# Minibinder edits against a putative restriction endonuclease

The target is a bacterial putative restriction endonuclease domain-containing protein.

Target sequence: MALRPPRGVRRLRRSHPAGRAGIEHPRLTSSSLTGLKAERPVLHRWTRHEYARLIDESFLDEDEPVELLDGLLLMKEPQTSPHRTAVLLVEKAVERAFGEGWFVQTQSPITLGDRSEPEPDVCVVRGSPRDYVDAHPTRPALVVEVAQSGLRLARGRKAAAYARARTADYWIVNLVDRVLEVHREPARPGPARRHWGYAAIEMLDADAMITPLAAPSAAIRVAELLP

Starting binder sequence: MSAKELKGEVKVAFLRLIEALSNEDSSDEELERELARYLEAAFKYAKKVGVDLERVERGIREIEEELGEVREITEAILLYVLAVVLFPEKYKR

Modelled complex:
């Protein structure tokens, strides 16, 4: 059978009507149990082993714009000049703020359990690069995502995956609104929350100062992170 | 064509679609075109290796019904069908 383009694609140019920047990107089933569907049949949850097979079979290489997060393969945000500039600015600022005993990694893998191997724009881990020769870092003290077109993902599925991994300090450099979003206090799903997320979210404009949780004597002006 | 050769064609179409998705300036029409090429290749392979095509088509329709934006729909279908290609035994009857 020759498969046509999905029929609904042309009809669905309007925004998603009930989608919140959601951990479960598609609202493929109601969160209610009325349909007796406990799991979404169309969303395959990848393991790191399965993801490595994509690379082994040359479906991906390390330059492909895909990363594994909480069992989902996600498209990375395109590397525009403002995005790249912000990554460099964040890298320099957190290197100064954390100082000796810390390693700043950019756009490189970390391992957050069996189903997450993201490549955050910037993350800060204890130690030195040589400590990670044989394995990716697993316990970042800070994760920073620079977001323009990918803001929905950074607030939704990425935040959920970092929160599930108990990443205490998660920043989004929001290039759209030119603010720093500071996400803290990872929170598990419950009656008030369908998905992992952060219970404390603070929006800081360019004039504000931010102190990383793991570098309590540092102060970074938000303007330093914005291109 | 052999299953191996058909899988190779899926890989080519996958990489073209990934390239289109990674470009913010890709039009909805361009995404739909590359998605159609990918699905055509993937279904030829899936048929060859005994995948339940009706099940896969239902999954695609569910994605279309839940998502509103062409780019989001394209991404979700790409990844769903990729799992079918790499793990066809999970999608047999």
């Amino acid at each position: 059978m020759a498969l046509r383009p999905p029929r609904g694609v042309r009809r669905l140019r309007r925004s998603h009507p009930a989608g919140r920047a959601g951990i479960e990107h598609p609202r493929l089933t109601s969160s209610s149990l009325t349909g007796l569907k406990a799991e979404r049949p169309v969303l395959h949850r990848w393991t790191r082993h399965e993801y490595a097979r994509l690379i082994d079979e040359s479906f991906l290489d390390e330059d492909e714009p895909v990363e594994l997060l909480d069992g989902l393969l996600l498209m990375k945000e395109p590397q525009t000049s403002p995005h790249r500039t912000a990554v460099l600015l964040v890298e320099k600022a957190v290197e100064r703020a954390f100082g000796e005993g810390w390693f700043v990694q950019t756009q490189s893998p970390i391992t957050l359990g069996d189903r997450s191997e993201p490549e955050p724009d910037v993350c800060v881990v204890r130690g030195s690069p040589r400590d990670y020769v044989d394995a990716h870092p697993t316990r970042p003290a800070l994760v920073v995502e620079v977001a323009q077109s990918g803001l929905r993902l950074a607030r939704g599925r990425k935040a959920a995956a970092y929160a599930r991994a108990r990443t205490a300090d998660y920043w989004i450099v929001n290039l759209v609104d030119r603010v720093l979003e500071v996400h803290r206090e990872p929170a598990r799903p419950g009656p008030a929350r369908r998905h992992w997320g952060y219970a404390a979210i603070e929006m800081l404009d360019a004039d504000a100062m931010i102190t990383p949780l793991a570098a309590p004597s540092a102060a970074i002006r938000v303007a330093e992170l914005l291109p | 064509m052999s299953a191996k050769e058909l899988k190779g064609e899926v890989k080519v179409a996958f990489l073209r679609l990934i390239e289109a998705l990674s470009n913010e300036d890709s039009s909805d029409e361009e995404l739909e075109r590359e998605l159609a090429r990918y699905l055509e290749a993937a279904f030829k392979y899936a048929k060859k290796v005994g995948v339940d095509l009706e099940r896969v088509e239902r999954g695609i329709r569910e994605i279309e019904e839940e998502l509103g934006e062409v780019r989001e729909i394209t991404e979700a279908i790409l990844l769903y069908v990729l799992a079918v290609v790499l793990f066809p035994e999970k999608y047999k009857r």

All structures and binding changes here are computed predictions, not laboratory measurements.

## The binder's middle helices and loops

The first design makes the edit K47E in helix 2, where binder Lys47 has no lasting contact with the target. It comes out about level with the starting baseline in the prediction. Glu47 finds no partner either, which probably explains why reversing the charge matters little.

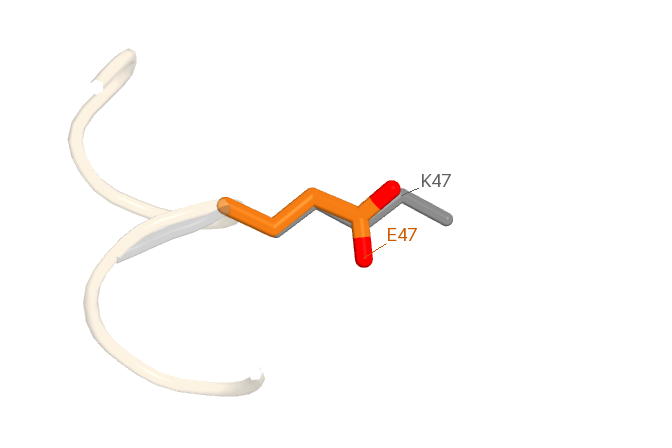
K47E, with the old side chain overlaid in gray and the new one in orange; target residues, blue elsewhere, are too distant to appear. Here and below, any dashes link polar atoms that lie close in one sampled model; the text counts only contacts that most of the models share.

In E24D/E66P, binder Glu24 starts out grazing target Thr80 and Ser149, and Glu66 in helix 3 rests on target Leu28. Predicted affinity hardly changes, so the baseline stays. Asp24 hydrogen-bonds to the backbone of target Leu151 and Arg152, and Pro66 meets target Pro41. Losses elsewhere, including binder Lys90's salt bridge to target Glu50, may offset these gains.

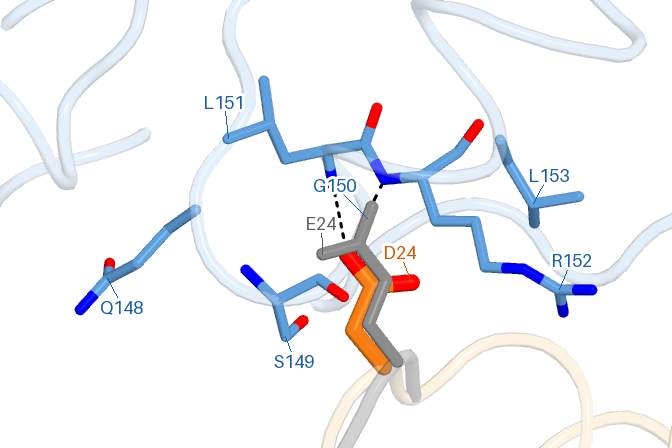
E24D beside target Gly150, Leu151 and Arg152.

E66L/K90R replaces the same Glu66 along with binder Lys90, a loop residue touching target His44 and Glu50. This design comes out far ahead in the prediction and becomes the baseline. Leu66 lies against target Val42, Arg90 keeps the salt bridge, and in the shifted pose binder Lys11 and Phe14 reach target Glu64 and Leu73, respectively. Leucine plausibly suits the nonpolar valine, though this design cannot separate the two edits.

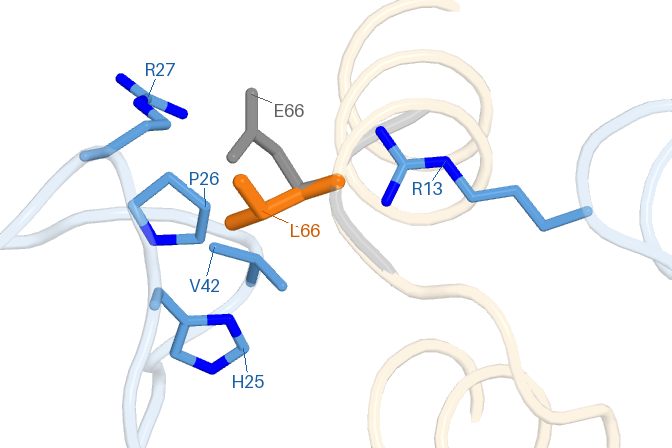
E66L with target His25, Pro26, Arg27 and Val42.

L53P/L66A alters helix 3, where Leu53 touches target Leu3 and Leu66 touches target Val42. Affinity is expected to stay about the same, and neither edit is kept. Pro53 loses its contact, but Ala66 still reaches Val42, suggesting that a small nonpolar side chain can serve here.

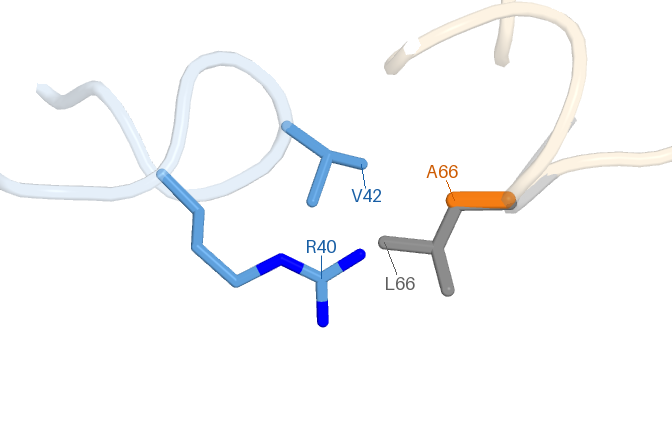
L66A near target Arg40 and Val42.

## Around target Phe59 and Trp46

K11L replaces a helix 1 lysine that leans on target Phe59 and forms salt bridges with target Asp61 and Glu64. The edit is expected to reduce affinity sharply. The binder can no longer be placed reliably, perhaps because leucine offers that acidic loop no complementary charge.

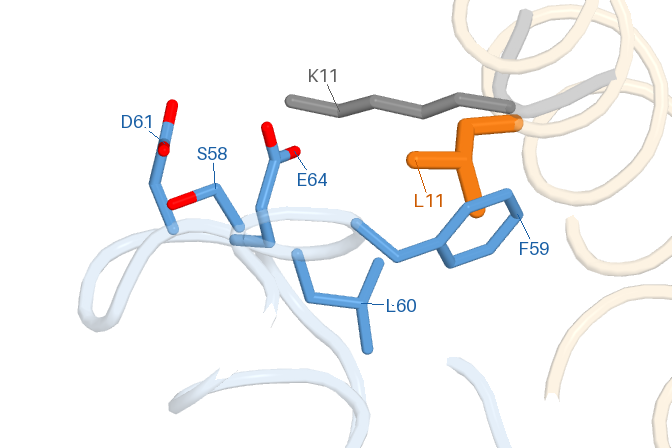
K11L laid onto the baseline pose, with target Phe59, Asp61 and Glu64.

Binder Leu82, in helix 4, sits against target Trp46 and Phe59. With L82I, the design falls far behind in the prediction. Ile82 touches the same rings, but binder Leu79 loses its backbone hydrogen bond to Trp46 and its contact with target Leu72. Isoleucine branches closer to the backbone, which may change how the helix seats.

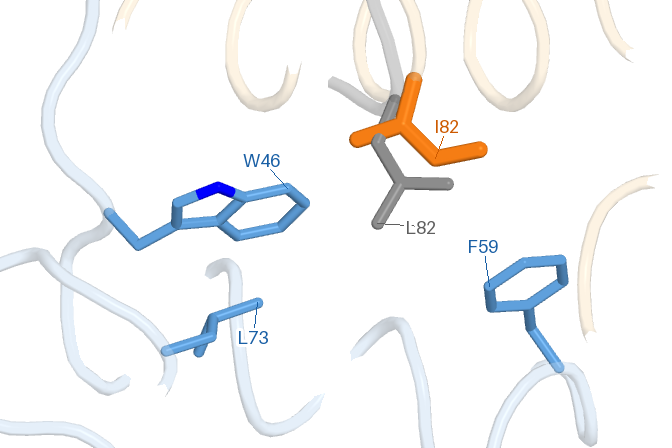
L82I with target Trp46, Phe59 and Leu73.

Next door, A83V enlarges a binder alanine tucked against target His44 and Trp46. A large reduction in affinity is predicted. Val83 holds no consistent contact, and binder Leu79 loses the same interactions as with L82I. There seems to be room for little more than a methyl group.

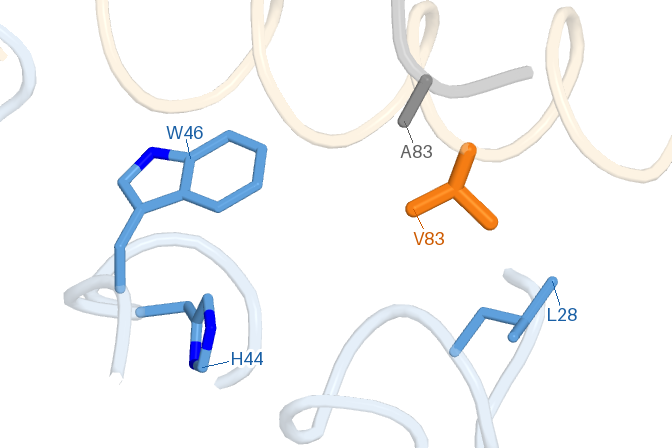
A83V with target Leu28, His44 and Trp46.

## Binder helices 1 to 3

K11W/L66Y puts aromatic rings in place of binder Lys11, at the target's acidic loop, and Leu66, on target Val42. The prediction puts it far behind the baseline, with no dependable pose. Losing the lysine's charge could be enough, as K11L suggests, so the tyrosine's effect remains unknown.

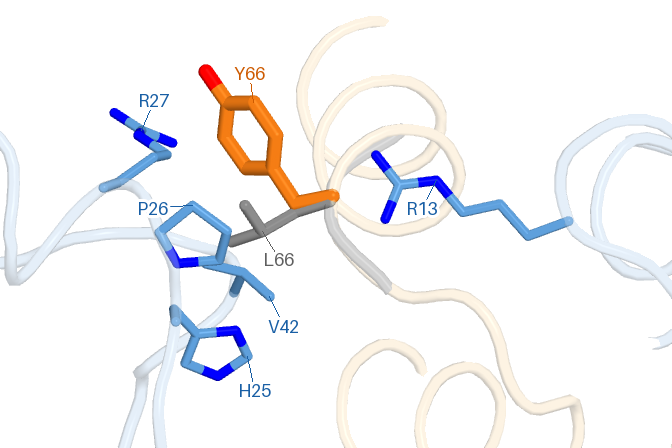
L66Y laid onto the baseline pose, near target His25, Arg27 and Val42.

L39N changes a helix 2 leucine that touches target Pro5. It is expected to reduce affinity greatly, and the binder's placement becomes uncertain. Asparagine is polar and a poor helix former, so it may disturb the binder's own packing as well as this contact.

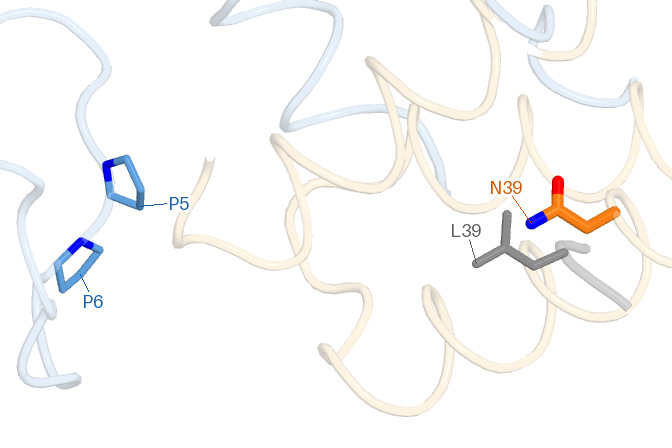
L39N beside target Pro5 and Pro6.

K47E/L66E puts glutamate at binder Lys47, which just brushes target Ala2, and Leu66, which contacts target Val42. The pair comes out far behind in the prediction. Glu47 has no stable partner, Glu66 forms a salt bridge with target Arg40, and binder Leu79 again loses its hydrogen bond. Since K47E was neutral earlier, L66E is the likelier cause.

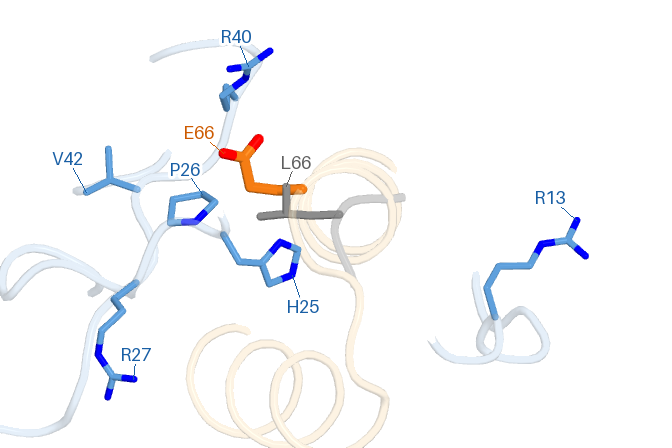
L66E with target Arg13, Arg40 and Val42.

Ile18 in binder helix 1 rests on target Leu73 and Leu74, in a strand. The edit I18L is expected to enhance affinity, and it joins E66L/K90R in the baseline. Leu18 keeps those neighbors and adds target Val66 and Met75. Moving the branch outward seems to fit this hydrophobic surface better.

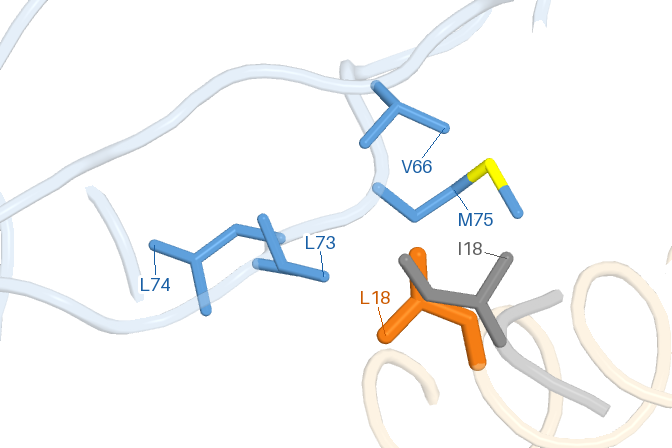
I18L against target Val66, Leu73, Leu74 and Met75.

## The target's N-terminal stretch and Glu50 helix

E64D/F87H edits binder Glu64, which skims target Val9, and binder Phe87, which nestles among target Trp46, Glu50, Arg53 and Leu54. In the prediction, this design lands far behind the new baseline. Asp64 only grazes target Arg13, as His87 does target Glu57. Loss of the phenyl ring's packing is a likely cause, though neither edit is tested alone.

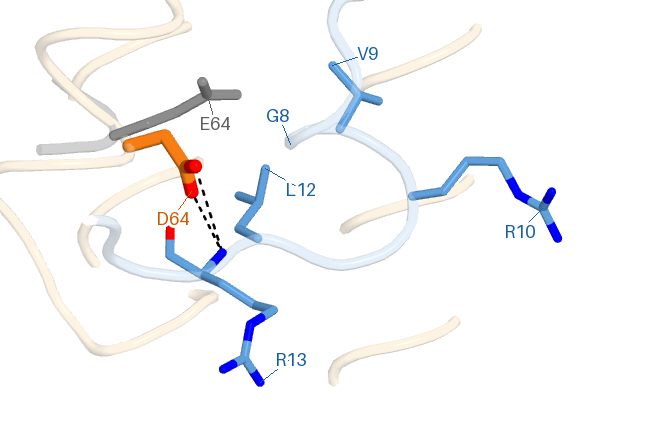
E64D near target Gly8, Val9 and Arg13.

L39K/I63K places charges at binder Leu39, now without a regular target contact, and Ile63, which touches target Val42. Affinity is expected to drop steeply. The binder adopts a different pose, with Lys39 brushing target Leu33, Thr34 and Leu36, and Lys63 lacking a steady partner. Either lysine may disrupt nonpolar packing, within the binder or at the interface.

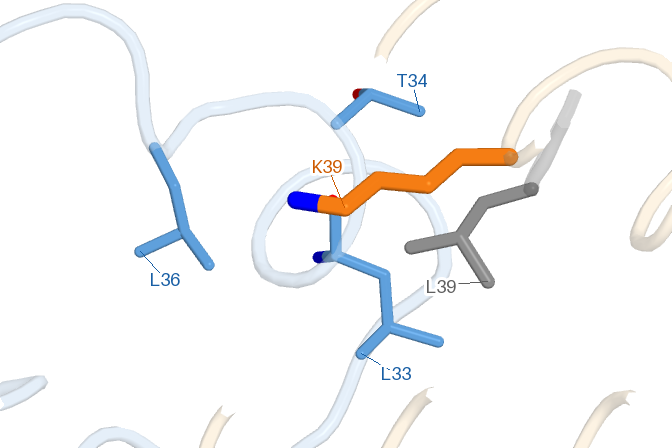
L39K with target Leu33, Thr34 and Leu36.

L66E is now made alone, on a baseline where Leu66 lies against target Leu28, Arg40 and Leu43. It comes out far behind in the prediction. Glu66 pairs with Arg40 and touches target Val42, but binder Glu62 and Tyr80 lose Val42, and binder Leu67 loses Leu43. The salt bridge apparently cannot replace nonpolar packing. Proline's lack of benefit earlier may reflect its poor fit in a helix.

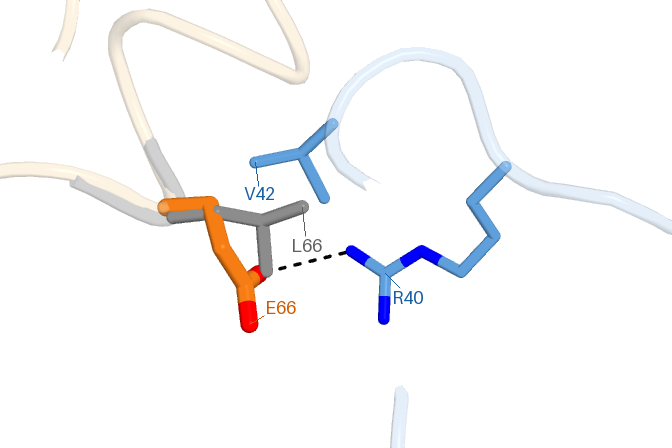
L66E beside target Arg40 and Val42.

E19P/F43W changes binder Glu19, in light contact with target Met75, and binder Phe43, which has no persistent target contact. The edits are expected to reduce affinity greatly, and no reliable pose emerges. The old contacts do not explain this; proline may distort helix 1, or tryptophan may crowd its surroundings.

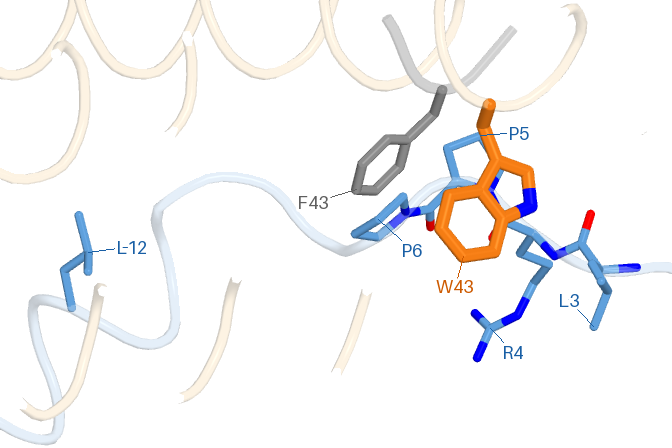
F43W near target Leu3, Pro5 and Pro6.

## Binder helix 4 and the C-terminal loop

E89S replaces a binder loop glutamate that forms a salt bridge with target Arg53. The prediction is roughly a tie, and the baseline stands. Ser89 makes no lasting contact, while binder Tyr91 gains a hydrogen bond to target His44. The bridge may be dispensable, or the new bond may compensate.

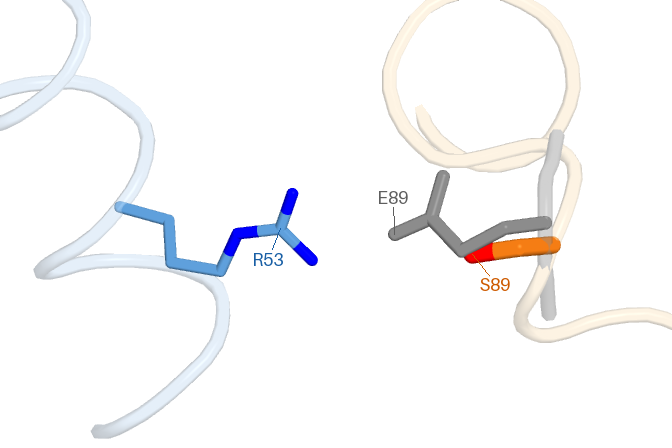
E89S with target Arg53.

L79V/L82D edits two helix 4 leucines. Leu79 touches target Trp46, Leu72 and Leu73 and hydrogen-bonds through its backbone to Trp46, while Leu82 touches target Trp46 and Phe59. The design comes out far behind in the prediction. Val79 reaches only target His44 and Trp46, without the hydrogen bond, and Asp82 stays by the aromatic rings. Shorter reach and a charge in nonpolar surroundings could both contribute.

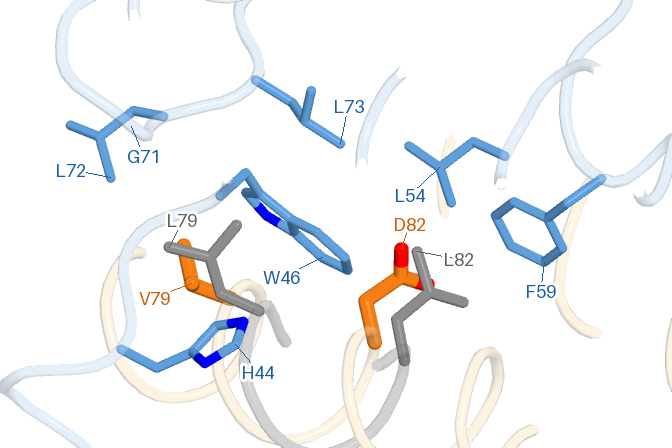
L79V/L82D with target His44, Trp46, Phe59, Leu72 and Leu73.

E89L swaps binder Glu89, the partner of target Arg53, for leucine. Expected affinity is essentially unchanged, and the edit is not kept. Like serine, Leu89 does not engage the target, which suggests the salt bridge adds little.

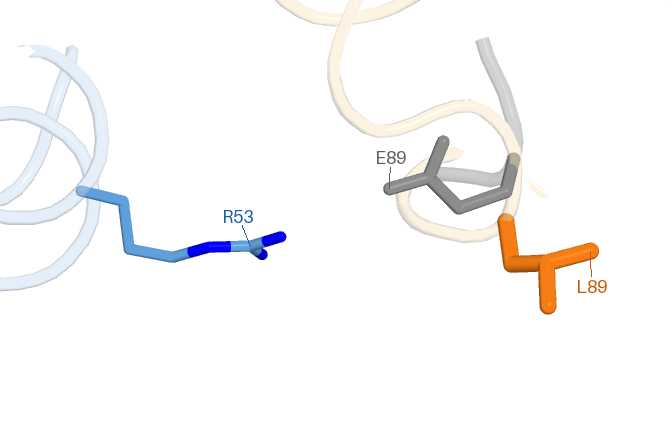
E89L with target Arg53.

## The whole interface

The best design overall carries I18L/E66L/K90R. It comes out far ahead of the start in the prediction, with a confidently modelled interface.

Final binder sequence: MSAKELKGEVKVAFLRLLEALSNEDSSDEELERELARYLEAAFKYAKKVGVDLERVERGIREIEELLGEVREITEAILLYVLAVVLFPERYKR

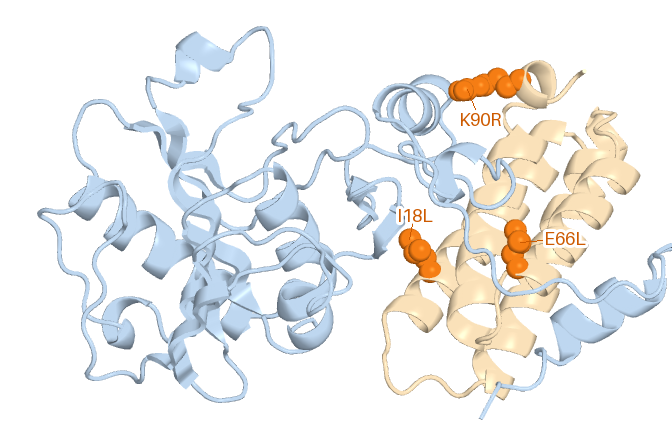
The final complex, with the target pale blue, the binder pale orange and the side chains changed by I18L/E66L/K90R as orange spheres.

The predictions favor closely fitted nonpolar side chains over target Trp46, Phe59 and the Leu72 to Met75 strand. On the binder, that means leucine rather than isoleucine at 18 and 82, and a small alanine at 83. Binder Leu79 and Phe87 also appear important, though each was changed only alongside another residue.

Around this core, the predictions favor a positive charge at binder position 11, facing target Asp61 and Glu64, and a nonpolar, helix-friendly residue at binder position 66, beside the target's Arg40 to Leu43 loop. Binder Leu39 is best kept, possibly for the fold, while positions 47 and 89 tolerate the edits tried. Arg90 keeps a salt bridge to target Glu50, but its own benefit is untested.

The binder edits to avoid, for predicted affinity, are beta-branched residues at 82 or 83, loss of the charge at 11, glutamate at 66 and polar residues at 39.